# Side-chain replacements in a minibinder against SinR

A phenylalanine on a loop between helices is the most distinctive residue of the site examined here on the bacterial HTH-type transcriptional regulator SinR.

Target sequence: MLAIGKTIKEFRQLRGLSLNQVAEEANMDKSYLSKIENEKRDPSLSSLSRISKALNVPLNILILMCEEPSDSPFSEFTESLKSIAREIVKSESTA

Starting binder, 65 residues: SPEELRKMKSERRRLRKLRRDLIGSFRRSKASDPAFGPADEAFLYTVLGAFNTLISLADAGIAAQ

Computed backbone of the complex, before any changes:
Amino acid sequence: MLAIGKTIKEFRQLRGLSLNQVAEEANMDKSYLSKIENEKRDPSLSSLSRISKALNVPLNILILMCEEPSDSPFSEFTESLKSIAREIVKSESTA
Amino acid sequence: SPEELRKMKSERRRLRKLRRDLIGSFRRSKASDPAFGPADEAFLYTVLGAFNTLISLADAGIAAQ
């Protein structure tokens, strides 16, 4: 998952959350989360689960956003899904 | 806000329409494409799961308004 850190940062920013807020909610060191977001450290499955909950983004959606486009005849649906996921997360965060 | 609620309902409607269209496209491909196989089905179920997850997220957001 080469882009997991970028994806985590993207959704944190869409939620309007600081690095410190997410680290506190996920019960992890701010420095550790920073390294994950900057792709200097791969998260454990446990850490990824806690980050997903802190961002209030379902884990399967977070993982989907990291997947590379395929040559599948259904890839247009996947790309549309990713676009809508971003819009929903942004809308929820303005409340 | 009423605008945010209306937008979230619109996104839920888009998700439901896209999910329906995906199921239709899948049925047509299964019936007519000789290259269609188990990997395509597995991919479909993964994408359907993601649609259902997002619709549930939208439902929760709408209920919280």
């Amino acid at each position: 998952m080469l882009a997991i850190g970028k994806t985590i940062k993207e959704f944190r920013q869409l939620r309007g959350l600081s690095l410190n807020q997410v680290a506190e909610e996920a019960n992890m060191d701010k420095s550790y989360l920073s390294k994950i977001e900057n792709e200097k450290r791969d998260p454990s499955l446990s850490s990824l689960s806690r980050i997903s909950k802190a961002l209030n983004v379902p884990l399967n959606i977070l993982i989907l956003m990291c997947e590379e486009p395929s040559d599948s005849p259904f890839s247009e649906f996947t790309e549309s899904l990713k676009s809508i996921a971003r819009e929903i997360v942004k809308s929820e965060s303005t409340a | 806000s009423p605008e945010e609620l209306r937008k979230m309902k619109s996104e839920r409607r888009r998700l439901r329409k896209l999910r329906r269209d995906l199921i239709g496209s899948f049925r047509r491909s299964k019936a007519s494409d000789p290259a269609f196989g188990p990997a395509d089905e597995a991919f479909l179920y993964t994408v359907l799961g993601a649609f259902n997850t997002l619709i549930s997220l939208a439902d929760a957001g709408i209920a919280a308004q």

Every structure and effect reported here came from computational prediction, and none was measured.

In the starting model, binder residues L22, F26, F36 and F43 gathered around that phenylalanine, target F74. Binder helix 1 ran along target F77, I84, E87 and I88, while helix 2 lay against target I61, L81 and A85. Each trial applied its replacements to the template, meaning the best design up to that point. Below, target residues are labelled as such, and all others belong to the binder.

## The helical surfaces around target I61 and F77

Trial 1 combined S25N and L54R. On helix 1, S25 had touched target F77, and on helix 2, L54 had rested against target I61, L81 and A85. The pair was predicted to compromise affinity for the target, and the template was kept. The variant could not be placed reliably on SinR, so its contacts were unknown. A charged arginine probably suited that nonpolar patch poorly, although the two replacements were not separated.

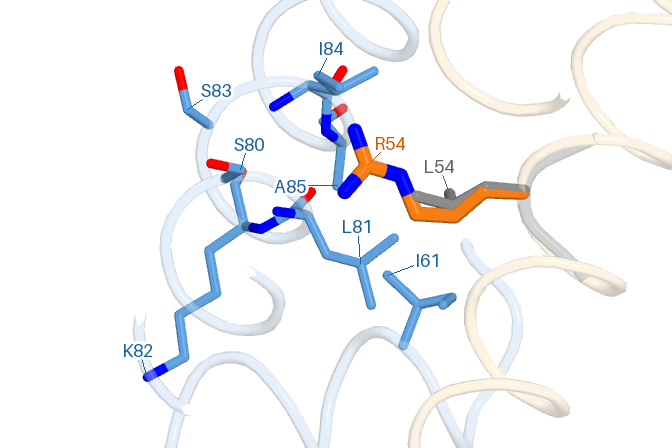
L54R laid onto the template's pose, with the old side chain in gray, the new one in orange, and target I61 and S80 through A85 in blue. Each close-up shows one of several predicted models, with close polar atoms joined by dashes; the text counts only contacts that most of the models share.

Trial 2 tested T53Y on helix 2, where threonine had touched target P58, N60 and I61 and formed a hydrogen bond to target N60. Adding it was expected to leave binding about the same, and it was not carried forward. The tyrosine stayed against target P58 and I61 but hydrogen-bonded to the backbone of target N56. Elsewhere, L18 reached target S80, and F43 and V47 reached target T78. One hydrogen bond may simply have compensated for the other.

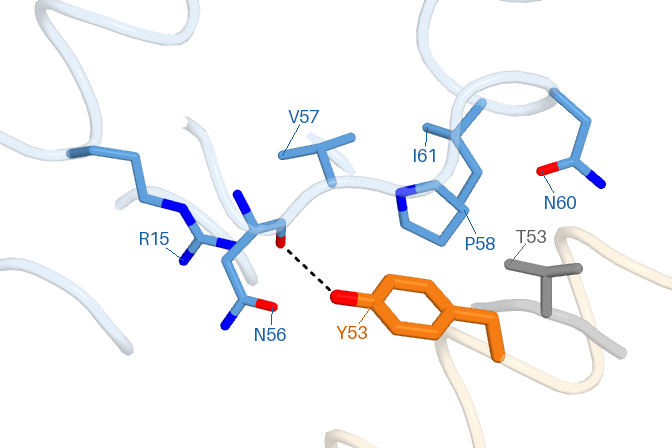
T53Y beside target N56, P58, N60 and I61.

Trial 3 paired D21Y with F36A. D21 on helix 1 had lain against target F77, and F36 in the binder's loop against target F74. In this variant, predicted recognition of the target was poorer, and the template stood. No dependable bound structure emerged. Alanine may have left target F74 less covered, or tyrosine may have crowded target F77.

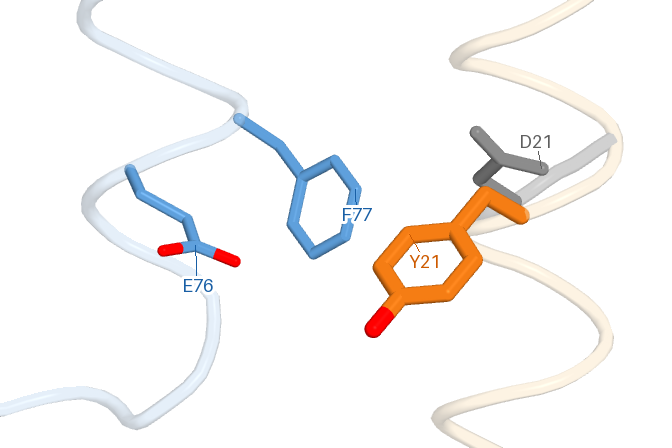
D21Y near target E76 and F77.

Trial 4 introduced L22N at a helix 1 position that had bridged target F74 and F77. The replacement compromised computed affinity and was set aside. The model gave no trustworthy placement for the variant. Asparagine is close to leucine in size, but its amide needs hydrogen-bond partners, which the target's phenyl rings were unlikely to supply.

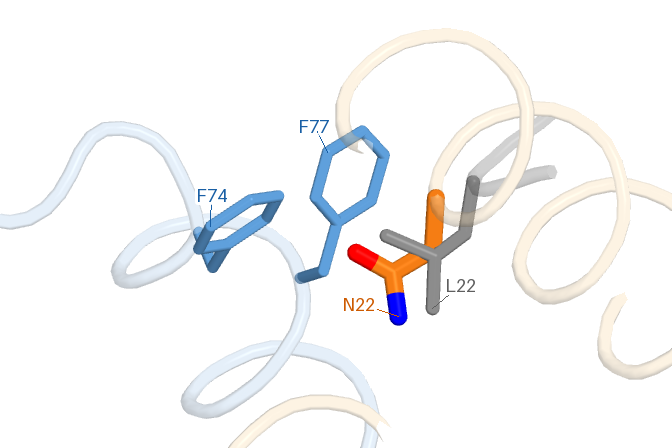
L22N with target F74 and F77.

Trial 5 made the single replacement L54E, removing the leucine that had met target I61, L81 and A85. Adding it was expected to make binding weaker, so the leucine stayed. The position of the glutamate remained uncertain. Burying a carboxylate among hydrocarbon side chains costs it its hydration, which plausibly explained the loss and showed how a change at position 54 alone could have accounted for trial 1.

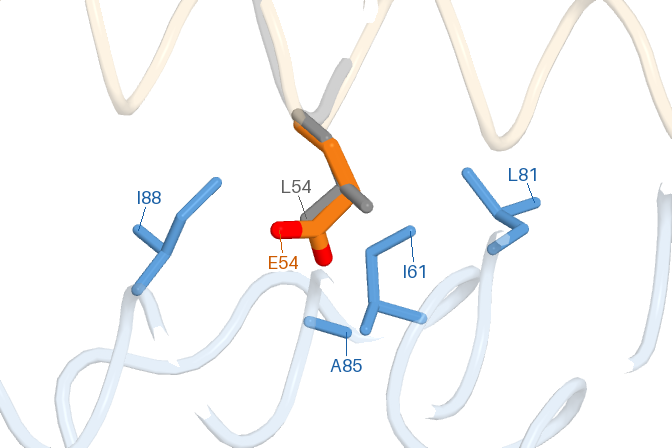
L54E laid onto the template's pose, among target I61, L81, A85 and I88.

Trial 6 joined D21F and L22K on helix 1. Both original residues had touched target F77, and L22 had also touched target F74. Modelled recognition of the target was poorer in this variant, and neither replacement was retained. The complex was too uncertain to yield contacts. Lysine probably disrupted the nonpolar bridge between the target rings, but the separate effect of D21F could not be read.

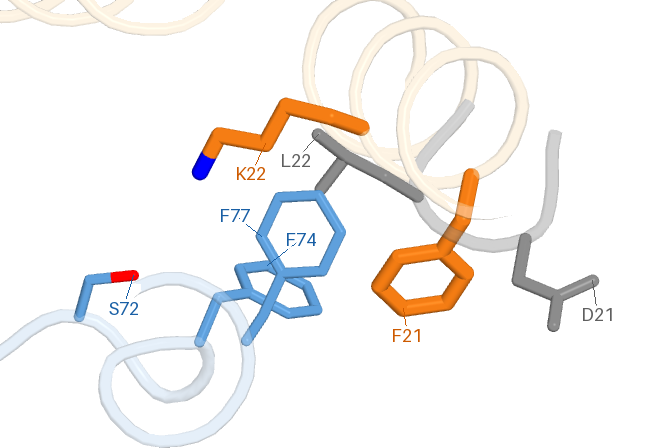
L22K and D21F near target S72, F74 and F77.

Trial 7 tested T53I at the threonine that had lain against target P58 and I61 and hydrogen-bonded to target N60. The replacement was predicted to lower affinity, leaving the template unchanged. No reliable binding geometry was obtained. Isoleucine keeps the branched shape of threonine but lacks its hydroxyl. Since tyrosine had been tolerated, the ability to form a hydrogen bond seemed to matter more here than size.

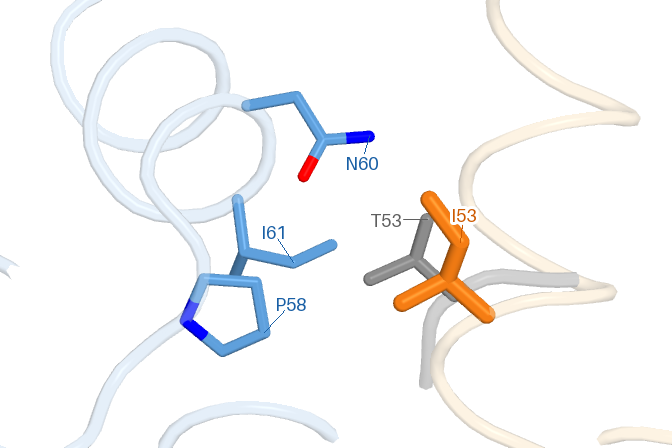
T53I beside target P58, N60 and I61.

Trial 8 used L22V to shorten the side chain spanning target F74 and F77. With it added, binding was expected to be weaker, and L22 was kept. The prediction did not settle on a credible complex. Valine is nonpolar, so hydrophobicity alone appeared insufficient, and the reach or shape of leucine was probably needed too.

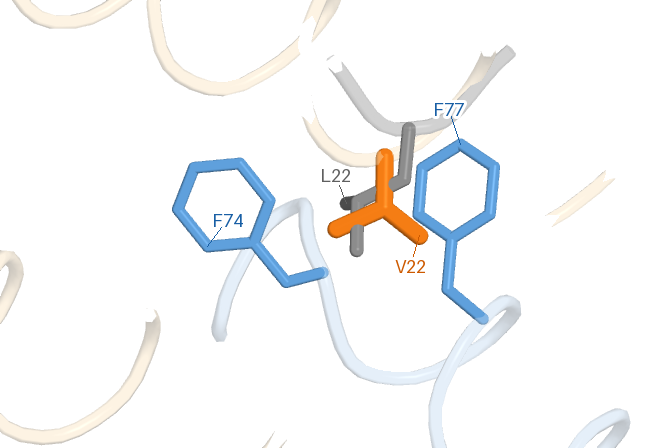
L22V with target F74 and F77.

Trial 9 combined V47F and L54F on helix 2. V47 had only grazed target T78 and L81, whereas L54 had sat against target I61, L81 and A85. The variant showed poorer predicted recognition of the target and was dropped. Neither new ring could be located with confidence. One or both may have been too bulky for the space between the helices.

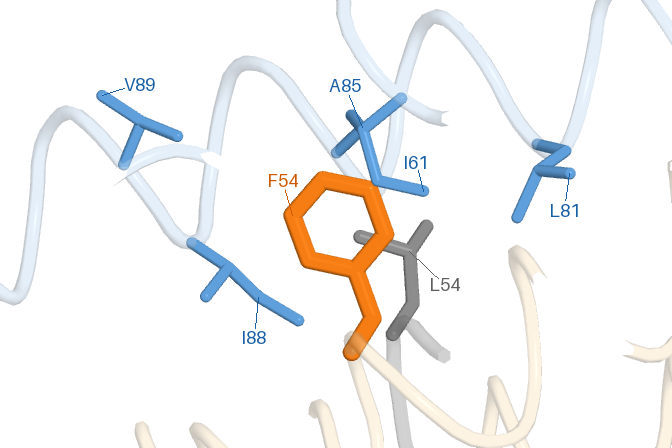
L54F among target I61, L81, A85, I88 and V89.

## The target F74 loop and the face opposite helix 1

Trial 10 tested L44F at a helix 2 position that had made no consistent contact with the target. The replacement was predicted to boost affinity greatly, and the variant became the template. The new phenylalanine reached target F74, joining the nonpolar side chains already around it. L18 also gained target S80, and F43 and V47 gained target T78. Those same secondary contacts had appeared without benefit in trial 2, so fuller enclosure of target F74 was the likelier cause.

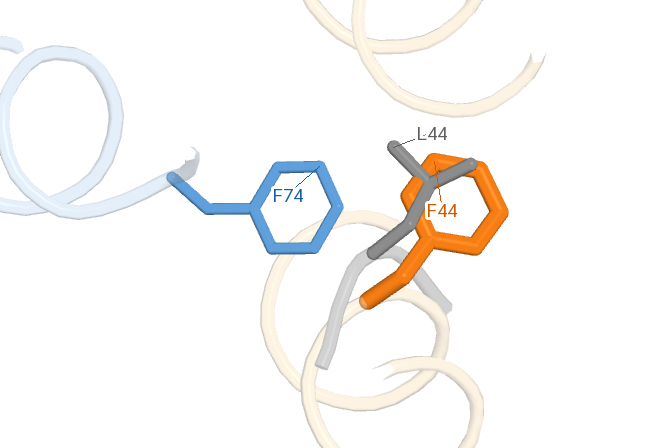
L44F with target F74.

Trial 11 applied L18V and S25D to the template carrying F44. On helix 1, L18 had touched target S80, and S25 had touched target F77. Adding the pair was expected to make binding weaker, and it was not adopted. Both new residues lay against target F77. E4 gained a hydrogen bond to target T94, M8 met target S91, and K7 took over from R14 in the salt bridge with target E87. Meanwhile, D21 lost target F77 and F43 lost target T78. A carboxylate beside an aromatic ring, a shorter side chain at position 18, or both could have been responsible.

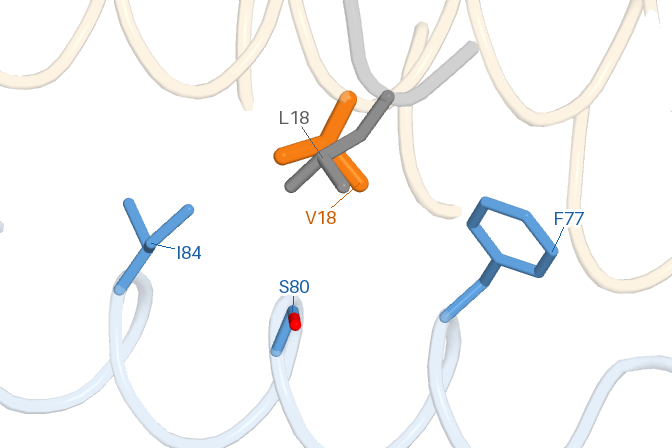
L18V near target F77, S80 and I84.

Trial 12 combined M8F and S25T, both on helix 1. In the current template, M8 had no persistent partner, while S25 had touched target F77. In this variant, predicted recognition of the target was better, and both replacements entered the template. F8 lay against target S91 and E92, and T25 touched target P73, F74 and F77. In addition, E11 met target E87 and hydrogen-bonded to target S91, and L54 reached target I88. The ring may have steadied one end of the helix while threonine's extra methyl group filled space near the other, but neither could be credited alone.

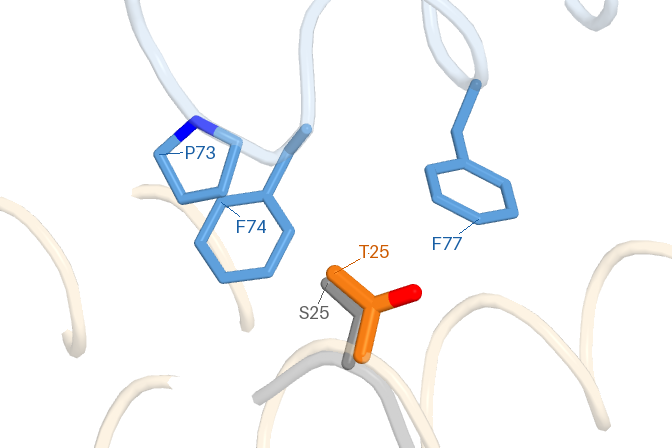
S25T beside target P73, F74 and F77.

Trial 13 introduced F36M in the binder's loop, where phenylalanine had touched target F74. The replacement left computed affinity about the same, and the template kept F36. Methionine maintained the contact with target F74, suggesting that a sizeable nonpolar side chain could serve here without being aromatic.

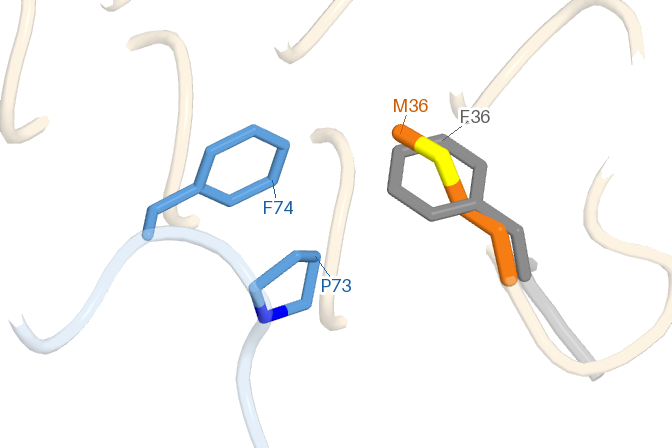
F36M with target P73 and F74.

## The nonpolar patch around target L81 and I84

Trial 14 tested L54F by itself. In the template, L54 had touched target I61, L81, A85 and I88. Adding the replacement was expected to make binding far weaker, and leucine was retained. The phenylalanine met the same target residues, but on helix 1, E4 lost target A95 and F8 lost target S91 and E92, while K7 gained a hydrogen bond to target S91. The larger ring may have acted as a wedge, keeping its own neighbors while displacing the start of helix 1.

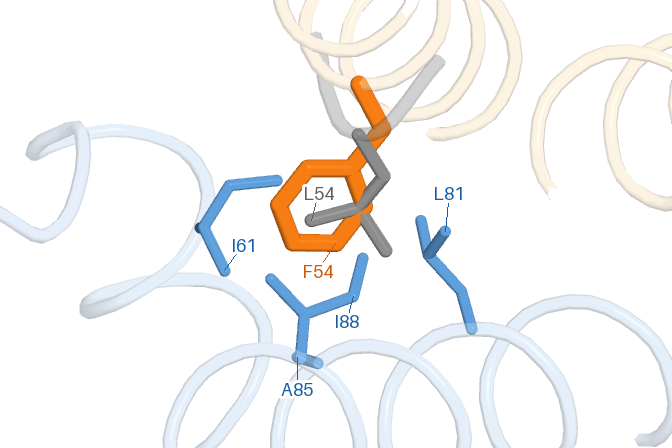
L54F among target I61, L81, A85 and I88.

Trial 15 made the replacement F51A on helix 2, where the ring had rested on target F77 and L81. Modelled recognition of the target was better in this variant, which became the template. Alanine still touched target L81. L18 gained target L81, A50 shifted from target L81 to target L64, and F43 and V47 lost target T78. The contacts alone did not explain the gain, though removing bulk may have let the helices settle more comfortably on the target.

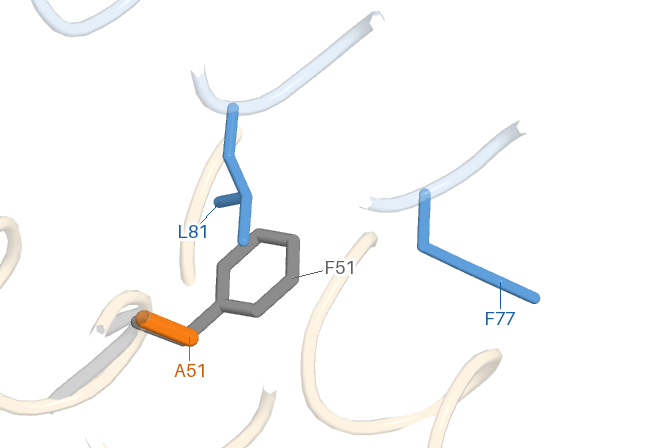
F51A with target F77 and L81.

Trial 16 tested L15A on helix 1, where leucine had touched target I84. The replacement was predicted to spare affinity, with no clear gain, so the template was unchanged. Alanine kept the contact with target I84, which L54 now also reached. R14 exchanged its salt bridge with target E87 for a hydrogen bond to target S83, and E11 lost its hydrogen bond to target S91. These changes may have roughly cancelled.

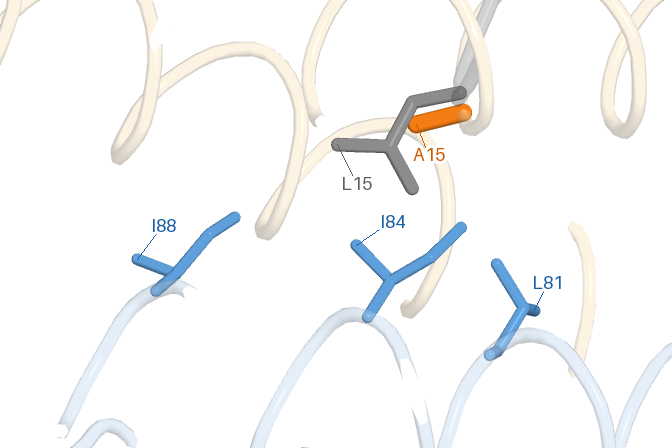
L15A near target L81, I84 and I88.

## The interface as a whole

The best design came from trial 15 and carried M8F, S25T, L44F and F51A. Its predicted binding was far better than that of the starting design, and its interface was modelled with confidence.

Final sequence: SPEELRKFKSERRRLRKLRRDLIGTFRRSKASDPAFGPADEAFFYTVLGAANTLISLADAGIAAQ

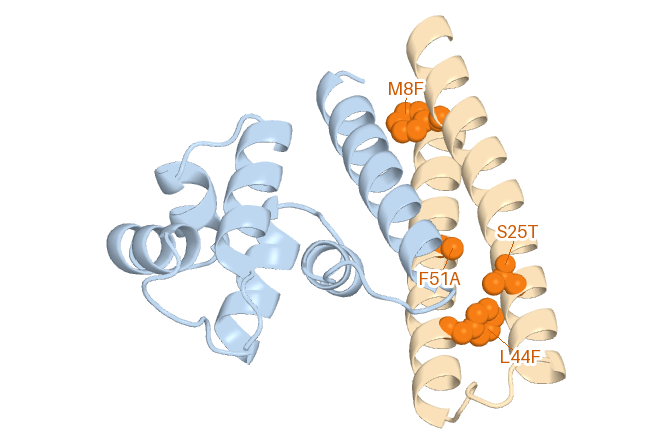
The whole final complex, with the target in pale blue, the binder in pale orange, and the side chains that differ from the start as orange spheres.

The predictions favored a binder that enclosed target F74 and F77 in largely nonpolar side chains, drawn from L22, T25, F26, F36, F43 and F44. Phenylalanine at position 44 gave the largest gain, and position 36 accepted either phenylalanine or methionine. Around target L81, fit appeared to matter more than bulk, with leucine preferred at position 54 and alanine at position 51. Position 53 favored a side chain able to form a hydrogen bond, either threonine or tyrosine, while position 15 tolerated leucine or alanine. F8, facing target S91 and E92, was favored together with T25.

The predictions argued against a polar or shortened side chain at position 22, a charged or aromatic one at position 54, and loss of the hydroxyl at position 53. Aromatic residues at positions 21 and 47, valine at 18, asparagine or aspartate at 25, and alanine at 36 occurred only in unfavorable pairs, so the case for avoiding each was less certain.